Engineer: The binder covers a surface of acidic helix and neighbouring strands and loops on a gene transfer agent family protein from Paracoccaceae.

The target is: MVNAYRGEVAIDVNGETQVMRLTLGALASLEARLESGSLVALVSRFEEGSFRAADLAVLISAGLGMEEDEVLRAEFGGGPMAAARAAAQLLKVTFALPEAEESQ

The starting antibody Fv is: VH: QVQLQQSGAELVRPGTSVKISCKASGYNFTSNLIGWVKQRPGHGLEWIGDILPYRGQTNYNEKFKGKATLTADTSSSTAYMQLSSLTSEDSAVYFCATRLRNAMYWGQGTTLTVSS VL: DIQMTQSSSSFSVSLGDRTTITCKASEDINNRLAWFQQKPGNAPRLLISGASNLQTGVPSRFSGSGSGKDYTLSITSLQTEDVATYYCQQTKTLQRTFGGGTKLEIK

In silico complex, binder last:
Amino acid sequence: MVNAYRGEVAIDVNGETQVMRLTLGALASLEARLESGSLVALVSRFEEGSFRAADLAVLISAGLGMEEDEVLRAEFGGGPMAAARAAAQLLKVTFALPEAEESQ
Amino acid sequence: QVQLQQSGAELVRPGTSVKISCKASGYNFTSNLIGWVKQRPGHGLEWIGDILPYRGQTNYNEKFKGKATLTADTSSSTAYMQLSSLTSEDSAVYFCATRLRNAMYWGQGTTLTVSS
Amino acid sequence: DIQMTQSSSSFSVSLGDRTTITCKASEDINNRLAWFQQKPGNAPRLLISGASNLQTGVPSRFSGSGSGKDYTLSITSLQTEDVATYYCQQTKTLQRTFGGGTKLEIK
């Protein structure tokens, strides 16, 4: 069901498995919502493990088409860390697709 | 075919309570928020609140705290809104709605008339 | 609460014309804005979320733009089915608020 070549990542939300994907429109919206600047800054925070709950909410919101406060109120299968890993994977597959990963 | 089917029009007296239902079909009711909107002539649209049936967690517009009570019954896929201590200000059309990934779906509306 | 102002309550338009509807927030809402269309007797219909994200099934003649406090819904080449009332809504806060609505009428 999930296809990394399409930039898709599965996430369990409120008892249902859903698929996240960052389309070009979603990326534009995500960048416009980021108060601290660019997608580069967001990616760096995730790579360094320094992201905040707001960063997670913004990214998952863009990936699912949910409002950010709905994301903050959601229950994620595997808890907040599973949600964070799914969000990090979403960034990874979105920006890694042109370079084809061996383990995909 | 996502559908939200609301209960029928109500004509009630001031000081009473009413309970409006919103029966969902065609999607996972338990996992998705149901929101409620009030529409009165001359006042446009007002967001009342929402409920997530999975946990029964609600979020209310402060204006409607104490006026509206949102509940959900996952076994019947039905959301409810109870309005209490009714006044003429509560006369309106009330809508339920849910937003799924790429679209928003609405009930047909329930007209409430509070008349002395 | 964040107040949403739609300065025009109604105006007349000709078929085929380009039309814009404006919405002003009382504070910066960081593109967390939705546009709804409503025809008499019907529920509202979500057209645009996130200020500019066109929803599934909405004709491409609709577009949204803006930032900060100031937002615009544009309709290019107005059709008869576009005659309706249009509402903006801020989604920045849990206390969702709507604009007062702008009604489009045919000349």
């Amino acid at each position: 069901m999930v296809n990394a070549y399409r930039g898709e990542v599965a996430i369990d939300v409120n008892g249902e498995t859903q698929v996240m994907r960052l389309t070009l429109g979603a990326l534009a919206s995500l960048e416009a919502r980021l108060e601290s600047g660019s997608l580069v800054a967001l990616v760096s925070r995730f790579e360094e493990g320094s992201f905040r709950a707001a960063d997670l909410a913004v990214l998952i919101s863009a990936g699912l088409g949910m409002e950010e406060d709905e994301v903050l109120r959601a229950e994620f299968g595997g808890g907040p860390m599973a949600a964070a890993r799914a969000a990090a994977q979403l960034l990874k597959v979105t920006f890694a697709l042109p370079e084809a990963e061996e383990s995909q | 075919q996502v559908q939200l089917q609301q209960s029928g029009a109500e004509l009630v007296r001031p000081g009473t309570s009413v309970k409006i239902s919103c029966k969902a079909s065609g999607y996972n009711f338990t996992s998705n928020l149901i929101g409620w909107v009030k529409q009165r002539p001359g006042h446009g649209l007002e967001w009342i609140g929402d409920i997530l049936p999975y946990r029964g967690q609600t979020n209310y517009n402060e204006k409607f705290k104490g006026k509206a009570t949102l509940t959900a019954d996952t076994s019947s896929s039905t959301a409810y809104m109870q309005l209490s201590s009714l006044t003429s200000e509560d006369s309106a059309v009330y809508f339920c709605a849910t937003r799924l990934r790429n679209a928003m779906y609405w009930g047909q509306g329930t007209t409430l008339t509070v008349s002395s | 609460d964040i107040q949403m102002t739609q300065s025009s309550s109604s105006f007349s338009v000709s078929l085929g014309d380009r039309t814009t509807i404006t919405c002003k927030a009382s504070e910066d809402i960081n593109n967390r804005l939705a546009w709804f269309q409503q025809k008499p007797g019907n529920a509202p219909r979500l057209l645009i979320s996130g200020a500019s994200n066109l929803q599934t099934g909405v004709p491409s003649r609709f577009s949204g733009s803006g930032s900060g406090k100031d937002y615009t819904l544009s309709i290019t080449s107005l059709q008869t089915e576009d005659v309706a009332t249009y509402y903006c809504q801020q989604t920045k806060t849990l206390q969702r608020t709507f604009g007062g609505g702008t009604k489009l009428e045919i000349k």

Analyst: Numbering runs sequentially along each chain, and residues labelled neither VH nor VL are the target's. All structures and outcomes here are computed, so real binding may differ.

Engineer: VH Ser31, in CDR-H1, hydrogen-bonds to the Asn14 backbone and lies against Asn14 and Glu16. Is S31E a predicted downgrade from the starting design?

Analyst: Yes, a large one, with no reliable pose. A carboxylate beside Glu16 probably brings repulsion, and it may crowd a site that suits serine.

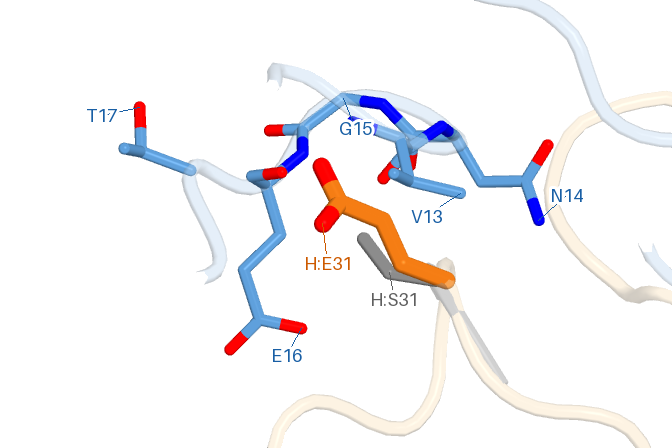
VH S31E overlaid on the earlier pose near Asn14 and Glu16, with the old side chain gray, the new one orange and target residues blue. These views use one predicted model apiece and draw its polar contacts as dashes; some don't hold up in repeat predictions, and the text doesn't count them.

Engineer: VL Leu94, in CDR-L3, rests against Asp69 and Arg73. Does L94Y reduce predicted affinity?

Analyst: No, it raises it, and this variant becomes the incumbent. The tyrosine only grazes Asp69, while VH Asn59 now meets Arg73. These contacts don't readily explain the gain.

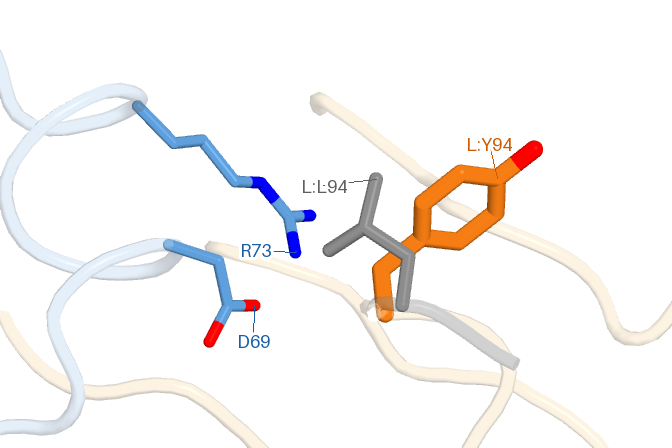
VL L94Y beside Asp69 and Arg73.

Engineer: VH Asn28 touches Glu16, VH Leu33 touches Glu70, and VH Asn102 grazes Gly65. What would you expect from N28R, L33D and N102S together?

Analyst: Expect much weaker binding, with no dependable pose. Aspartate beside Glu70 could be repelled, but the replacements can't be judged separately.

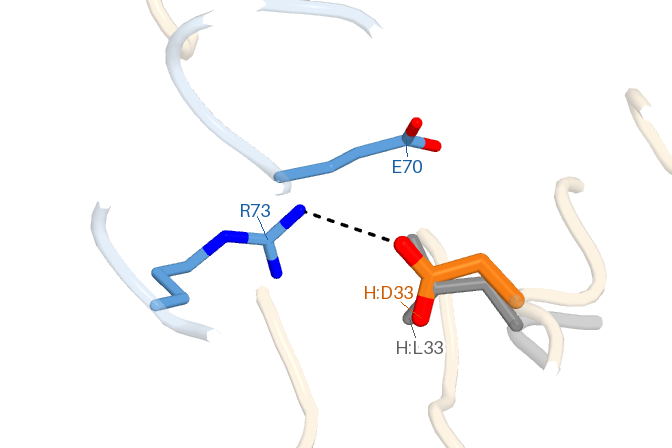
VH L33D with Glu70 and Arg73.

Engineer: Take VH L33M, R55G and T58S. VH Leu33 contacts Glu70, VH Arg55 forms a salt bridge with Glu75, and VH Thr58 has no steady contact. Is predicted affinity intact?

Analyst: No, it drops sharply, and the pose is uncertain. Glycine removes a partner for Glu75 and may loosen CDR-H2, while methionine may fit less well than leucine.

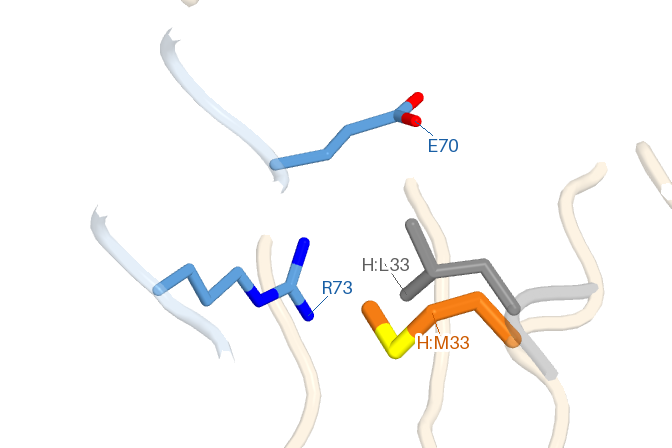
VH L33M superimposed on the earlier pose near Glu70 and Arg73.

Engineer: Besides VH Leu33 on Glu70, VH Asp50 pairs with Arg73, and VH Tyr54 lies across Asn14, Gly15 and Glu75. What is your verdict on VH L33Y, D50T and Y54T?

Analyst: Very unfavourable; predicted binding falls and no trustworthy pose emerges. Losing a charge pair and an aromatic surface while adding bulk could each contribute.

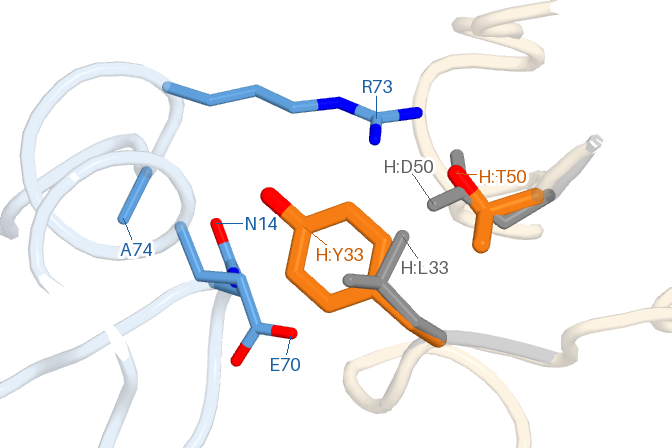
VH L33Y and D50T laid onto the earlier pose near Asn14, Glu70 and Arg73.

Engineer: VH Asn102, in CDR-H3, just brushes Gly65. Would N102W alone bind any differently from the incumbent?

Analyst: Essentially no differently, by prediction, so it isn't adopted. The indole settles against Leu64 and Gly65. There seems to be room, but filling it brings no clear benefit here.

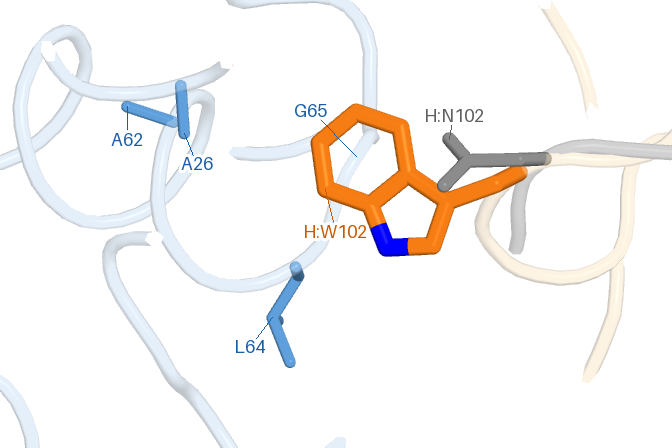
VH N102W near Leu64 and Gly65.

Engineer: VL Arg32 bridges to Glu68 and lies against the like-charged Arg33. Framework VL Ser49 grazes Glu67, and VL Asn53 hydrogen-bonds to Ser29. Should VL R32S, S49G and N53G count as a downgrade?

Analyst: Yes, a predicted downgrade. The serine scarcely reaches Arg33 and neither glycine holds a contact, although VH Arg101 gains a hydrogen bond to the Leu64 backbone. The lost polar interactions probably outweigh any relief from repulsion.

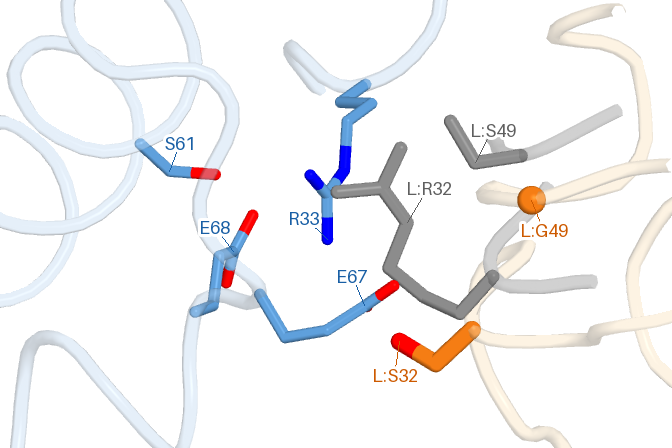
VL R32S and S49G near Arg33, Glu67 and Glu68.

Engineer: VL Thr91, in CDR-L3, hydrogen-bonds to Glu67. Does VL T91V with R32G, at that Arg33 and Glu68 contact, reduce affinity?

Analyst: Yes, in the prediction. Valine still touches Glu67 but has no hydroxyl to offer, and glycine makes no lasting contact. Both variants lacking VL Arg32 fare worse, suggesting that its salt bridge matters, though neither isolates it.

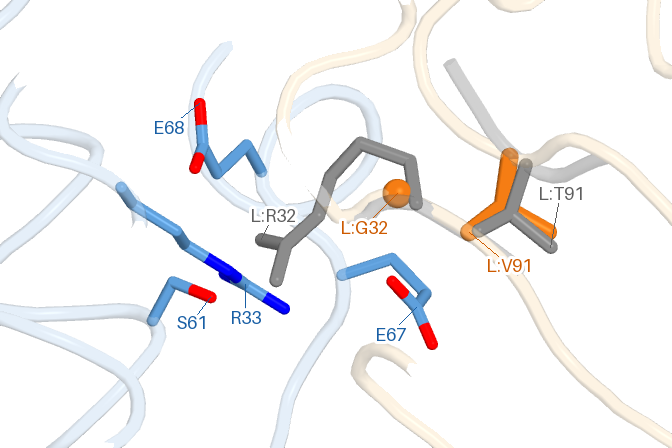
VL T91V and R32G near Arg33, Glu67 and Glu68.

Engineer: VH Asn32 grazes Glu16, VH Arg55 pairs with Glu75, and VH Asn102 grazes Gly65. What would you expect from N32H, R55N and N102W?

Analyst: Expect stronger binding; this is the new incumbent. Histidine hydrogen-bonds to Glu16, asparagine to Glu75, and tryptophan covers Ala62, Leu64 and Gly65. VH Arg99 also gains a hydrogen bond to the Gly65 backbone. Since N102W alone is neutral, the gain probably needs at least one of its companions.

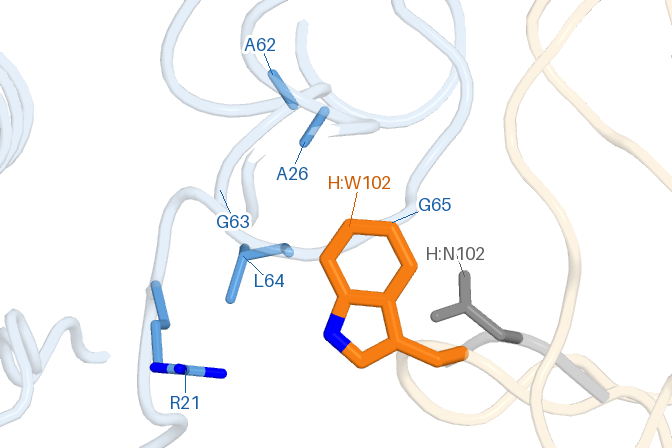
VH N102W against Ala62, Leu64 and Gly65.

Engineer: VH Asp50 pairs with Arg73, VH Tyr54 covers Asn14, Gly15 and Glu75, and VL Asn53 bonds to Ser29. Does affinity survive VH D50W and Y54T with VL N53Y?

Analyst: No, predicted affinity falls steeply, without a credible pose. Tryptophan cannot replace aspartate's charge, and threonine may be too short, but the blame can't be divided.

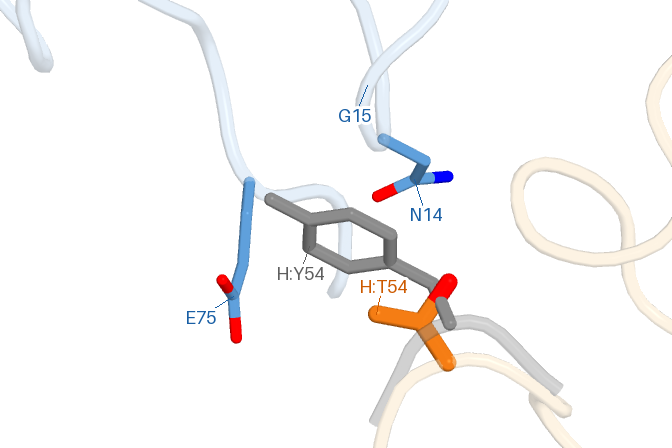
VH Y54T overlaid on the earlier pose near Asn14, Gly15 and Glu75.

Engineer: VH His32 hydrogen-bonds to Glu16, and VL Arg96 forms a salt bridge with Asp69. Your verdict on VH H32G with VL R96K?

Analyst: Strongly unfavourable; modelled binding goes down. Lysine keeps the bridge, but glycine loses Glu16. VH Ser31 trades Asn14 for a hydrogen bond to Glu16, and VH Asp50 sits near the like-charged Asp69. Glycine may be unsettling CDR-H1.

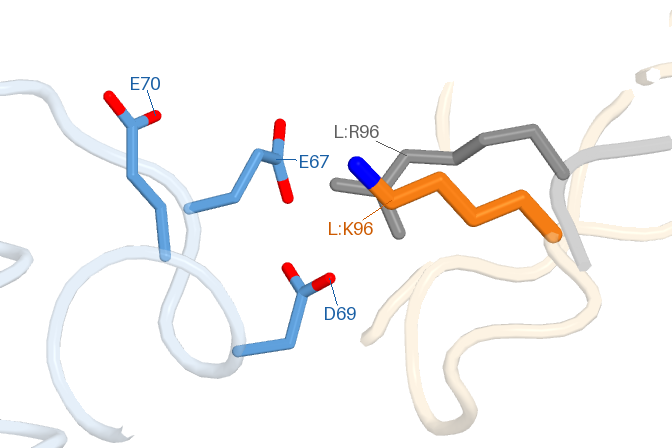
VL R96K near Glu67, Asp69 and Glu70.

Engineer: In CDR-L1, VL Asn30 bonds to the Arg33 backbone, and VL Asn31 brushes Ala32 and Arg33. Would VL N30Y and N31M, plus R96K at the Asp69 bridge, change binding?

Analyst: No real change is predicted, so the incumbent stands. Tyrosine lies against Arg33 and Glu35, methionine against Ala32 and Arg33, and lysine keeps the bridge. Packing may offset the lost hydrogen bond. Tolerance of lysine here points toward H32G in the previous variant, without proving it responsible.

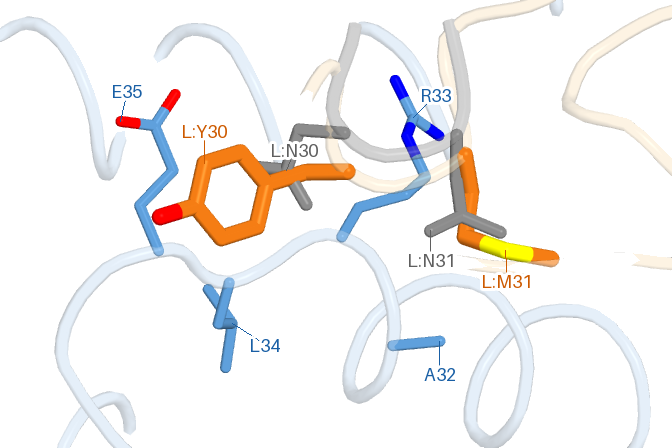
VL N30Y and N31M near Ala32, Arg33 and Glu35.

Engineer: VH Arg101, in CDR-H3, hydrogen-bonds to the Val19 backbone. Is R101H a downgrade?

Analyst: No, a lateral move by prediction, and it isn't kept. Histidine rests on Leu64 and bonds to its backbone, apparently an even trade.

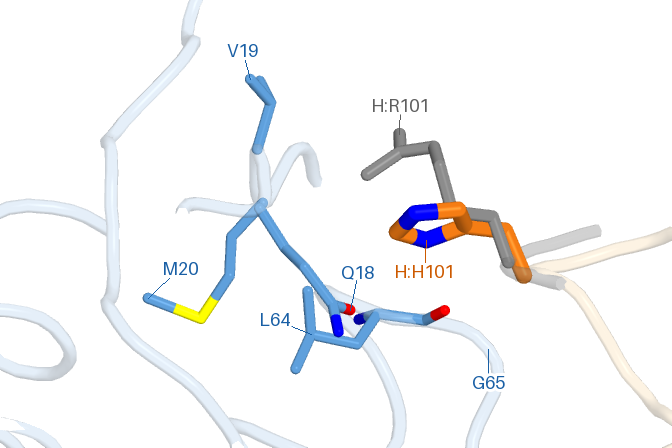
VH R101H near Val19 and Leu64.

Engineer: VH Asn28 touches Glu16, VH Asp50 pairs with Arg73, and VH Gln57 grazes Arg73. Do N28K, D50L and Q57N reduce predicted affinity?

Analyst: Yes, greatly. Lysine still touches Glu16 and bonds to the Gly15 backbone, but the other two lose contact. VL Tyr94 closes on Asp69 and Arg73, while VH Asn59 leaves Arg73. The missing salt bridge is the likeliest cause, since every variant lacking VH Asp50 fares badly, albeit always with other replacements.

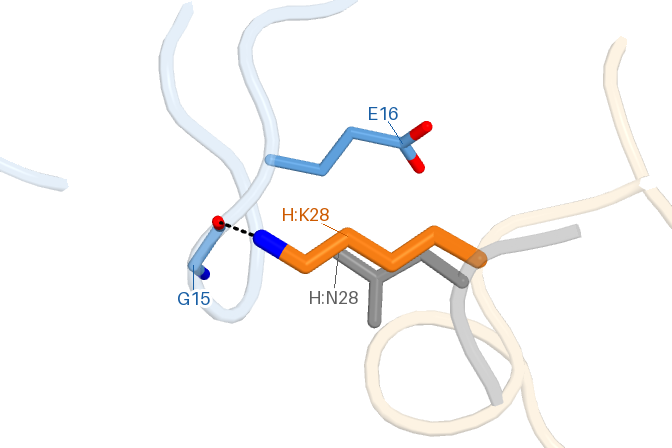
VH N28K beside Gly15 and Glu16.

Engineer: VH His32 bonds to Glu16, and VH Tyr54 spans Asn14, Gly15 and Glu75. What would you expect from H32Y with Y54H?

Analyst: Expect weaker binding. Tyrosine hydrogen-bonds to Glu16 and Gln18, and histidine to Glu75 and the Asn14 backbone. However, VH Ser31 no longer rests on Glu16, and VH Arg99 loses its Gly65 bond. The new bonds may come at the expense of neighbouring fit.

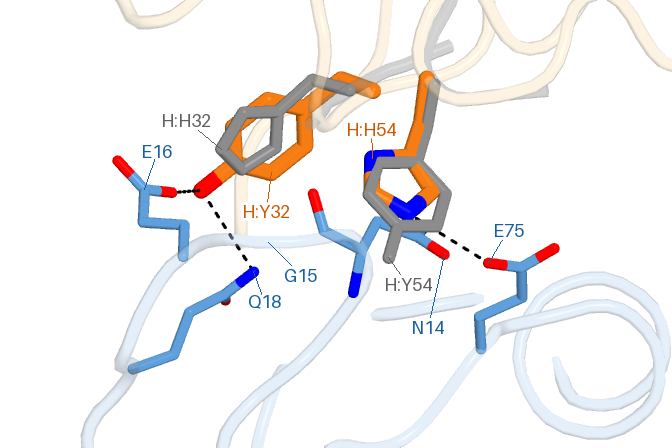
VH Y54H and H32Y near Asn14, Glu16, Gln18 and Glu75.

Engineer: Again from VH Tyr54 on Asn14, Gly15 and Glu75, and VL Asn53 on Ser29, do VH Y54R and VL N53Y leave affinity intact?

Analyst: Predicted affinity actually increases, making this the incumbent. Arginine keeps touching Asn14 and forms a salt bridge with Glu75. Tyrosine hydrogen-bonds to Thr23 and lies over Gly25 and Ala26, whose small size probably accommodates a ring. VL Arg96 gains contact with Glu67, while a bond from the VH Ser31 backbone to Asn14 and a VH Leu33 contact with Arg73 disappear. Either replacement could drive the gain, and N53Y's earlier poor showing probably reflects its companions.

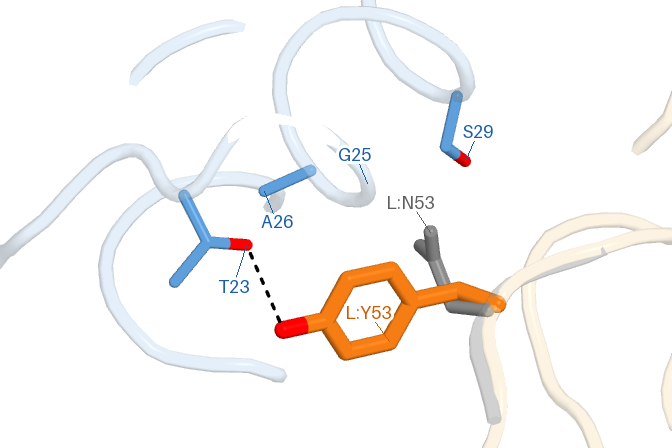
VL N53Y near Thr23, Gly25, Ala26 and Ser29.

Engineer: VL Gly50, in CDR-L2, just brushes Ser29. Your verdict on G50S?

Analyst: Neutral; predicted binding is flat, and the incumbent stays. Serine likewise only brushes Ser29, seemingly adding little, and VH Trp102 loses contact with Ala62.

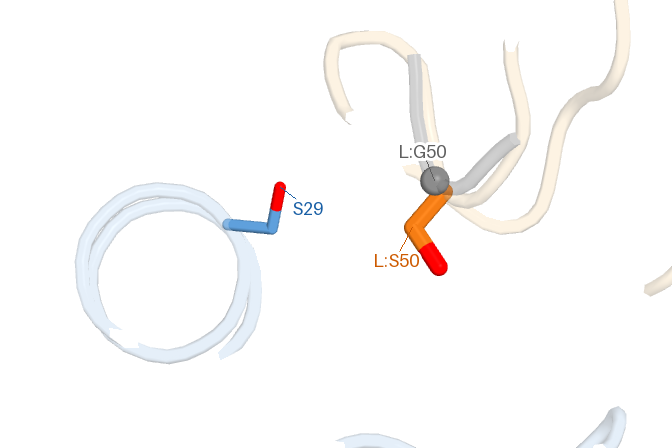
VL G50S beside Ser29.

Engineer: Which design comes out best overall?

Analyst: The one carrying VH N32H, Y54R, R55N and N102W with VL N53Y and L94Y. It is predicted to bind far better than the start, with a confidently modelled interface.

Its sequence is: VH: QVQLQQSGAELVRPGTSVKISCKASGYNFTSHLIGWVKQRPGHGLEWIGDILPRNGQTNYNEKFKGKATLTADTSSSTAYMQLSSLTSEDSAVYFCATRLRWAMYWGQGTTLTVSS VL: DIQMTQSSSSFSVSLGDRTTITCKASEDINNRLAWFQQKPGNAPRLLISGASYLQTGVPSRFSGSGSGKDYTLSITSLQTEDVATYYCQQTKTYQRTFGGGTKLEIK

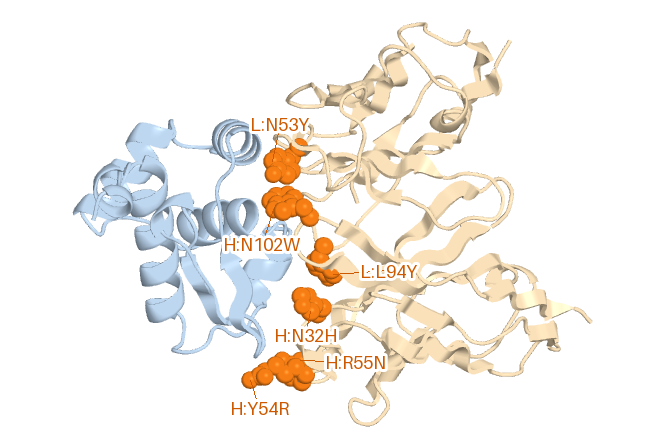
The final complex, with the target pale blue, the binder pale orange and side chains that differ from the start as orange spheres.

Engineer: What does this target want from a binder?

Analyst: The predictions favor positive charges and hydrogen-bond donors facing its acidic residues. VH Arg99 and VL Thr91 meet Glu67, VL Arg32 meets Glu68, and VL Arg96 meets Asp69 and Glu70, with lysine apparently tolerated there. VH Arg54 and VH Asn55 share Glu75, and VH His32 serves Glu16. Arg73 calls for the opposite charge, supplied by VH Asp50.

They also favor a small polar residue at VH 31, leucine at VH 33 and tyrosine at VL 94. Rings fit at VL 53 and VH 102, over small or nonpolar target residues, though neither is shown to help alone.

The predictions argue against an acid at VH 31, and, less certainly because the replacements come in groups, against removing VH Asp50 or VL Arg32, replacing VH Leu33, or putting glycine at VH 32. Extra contacts alone do not guarantee stronger predicted binding.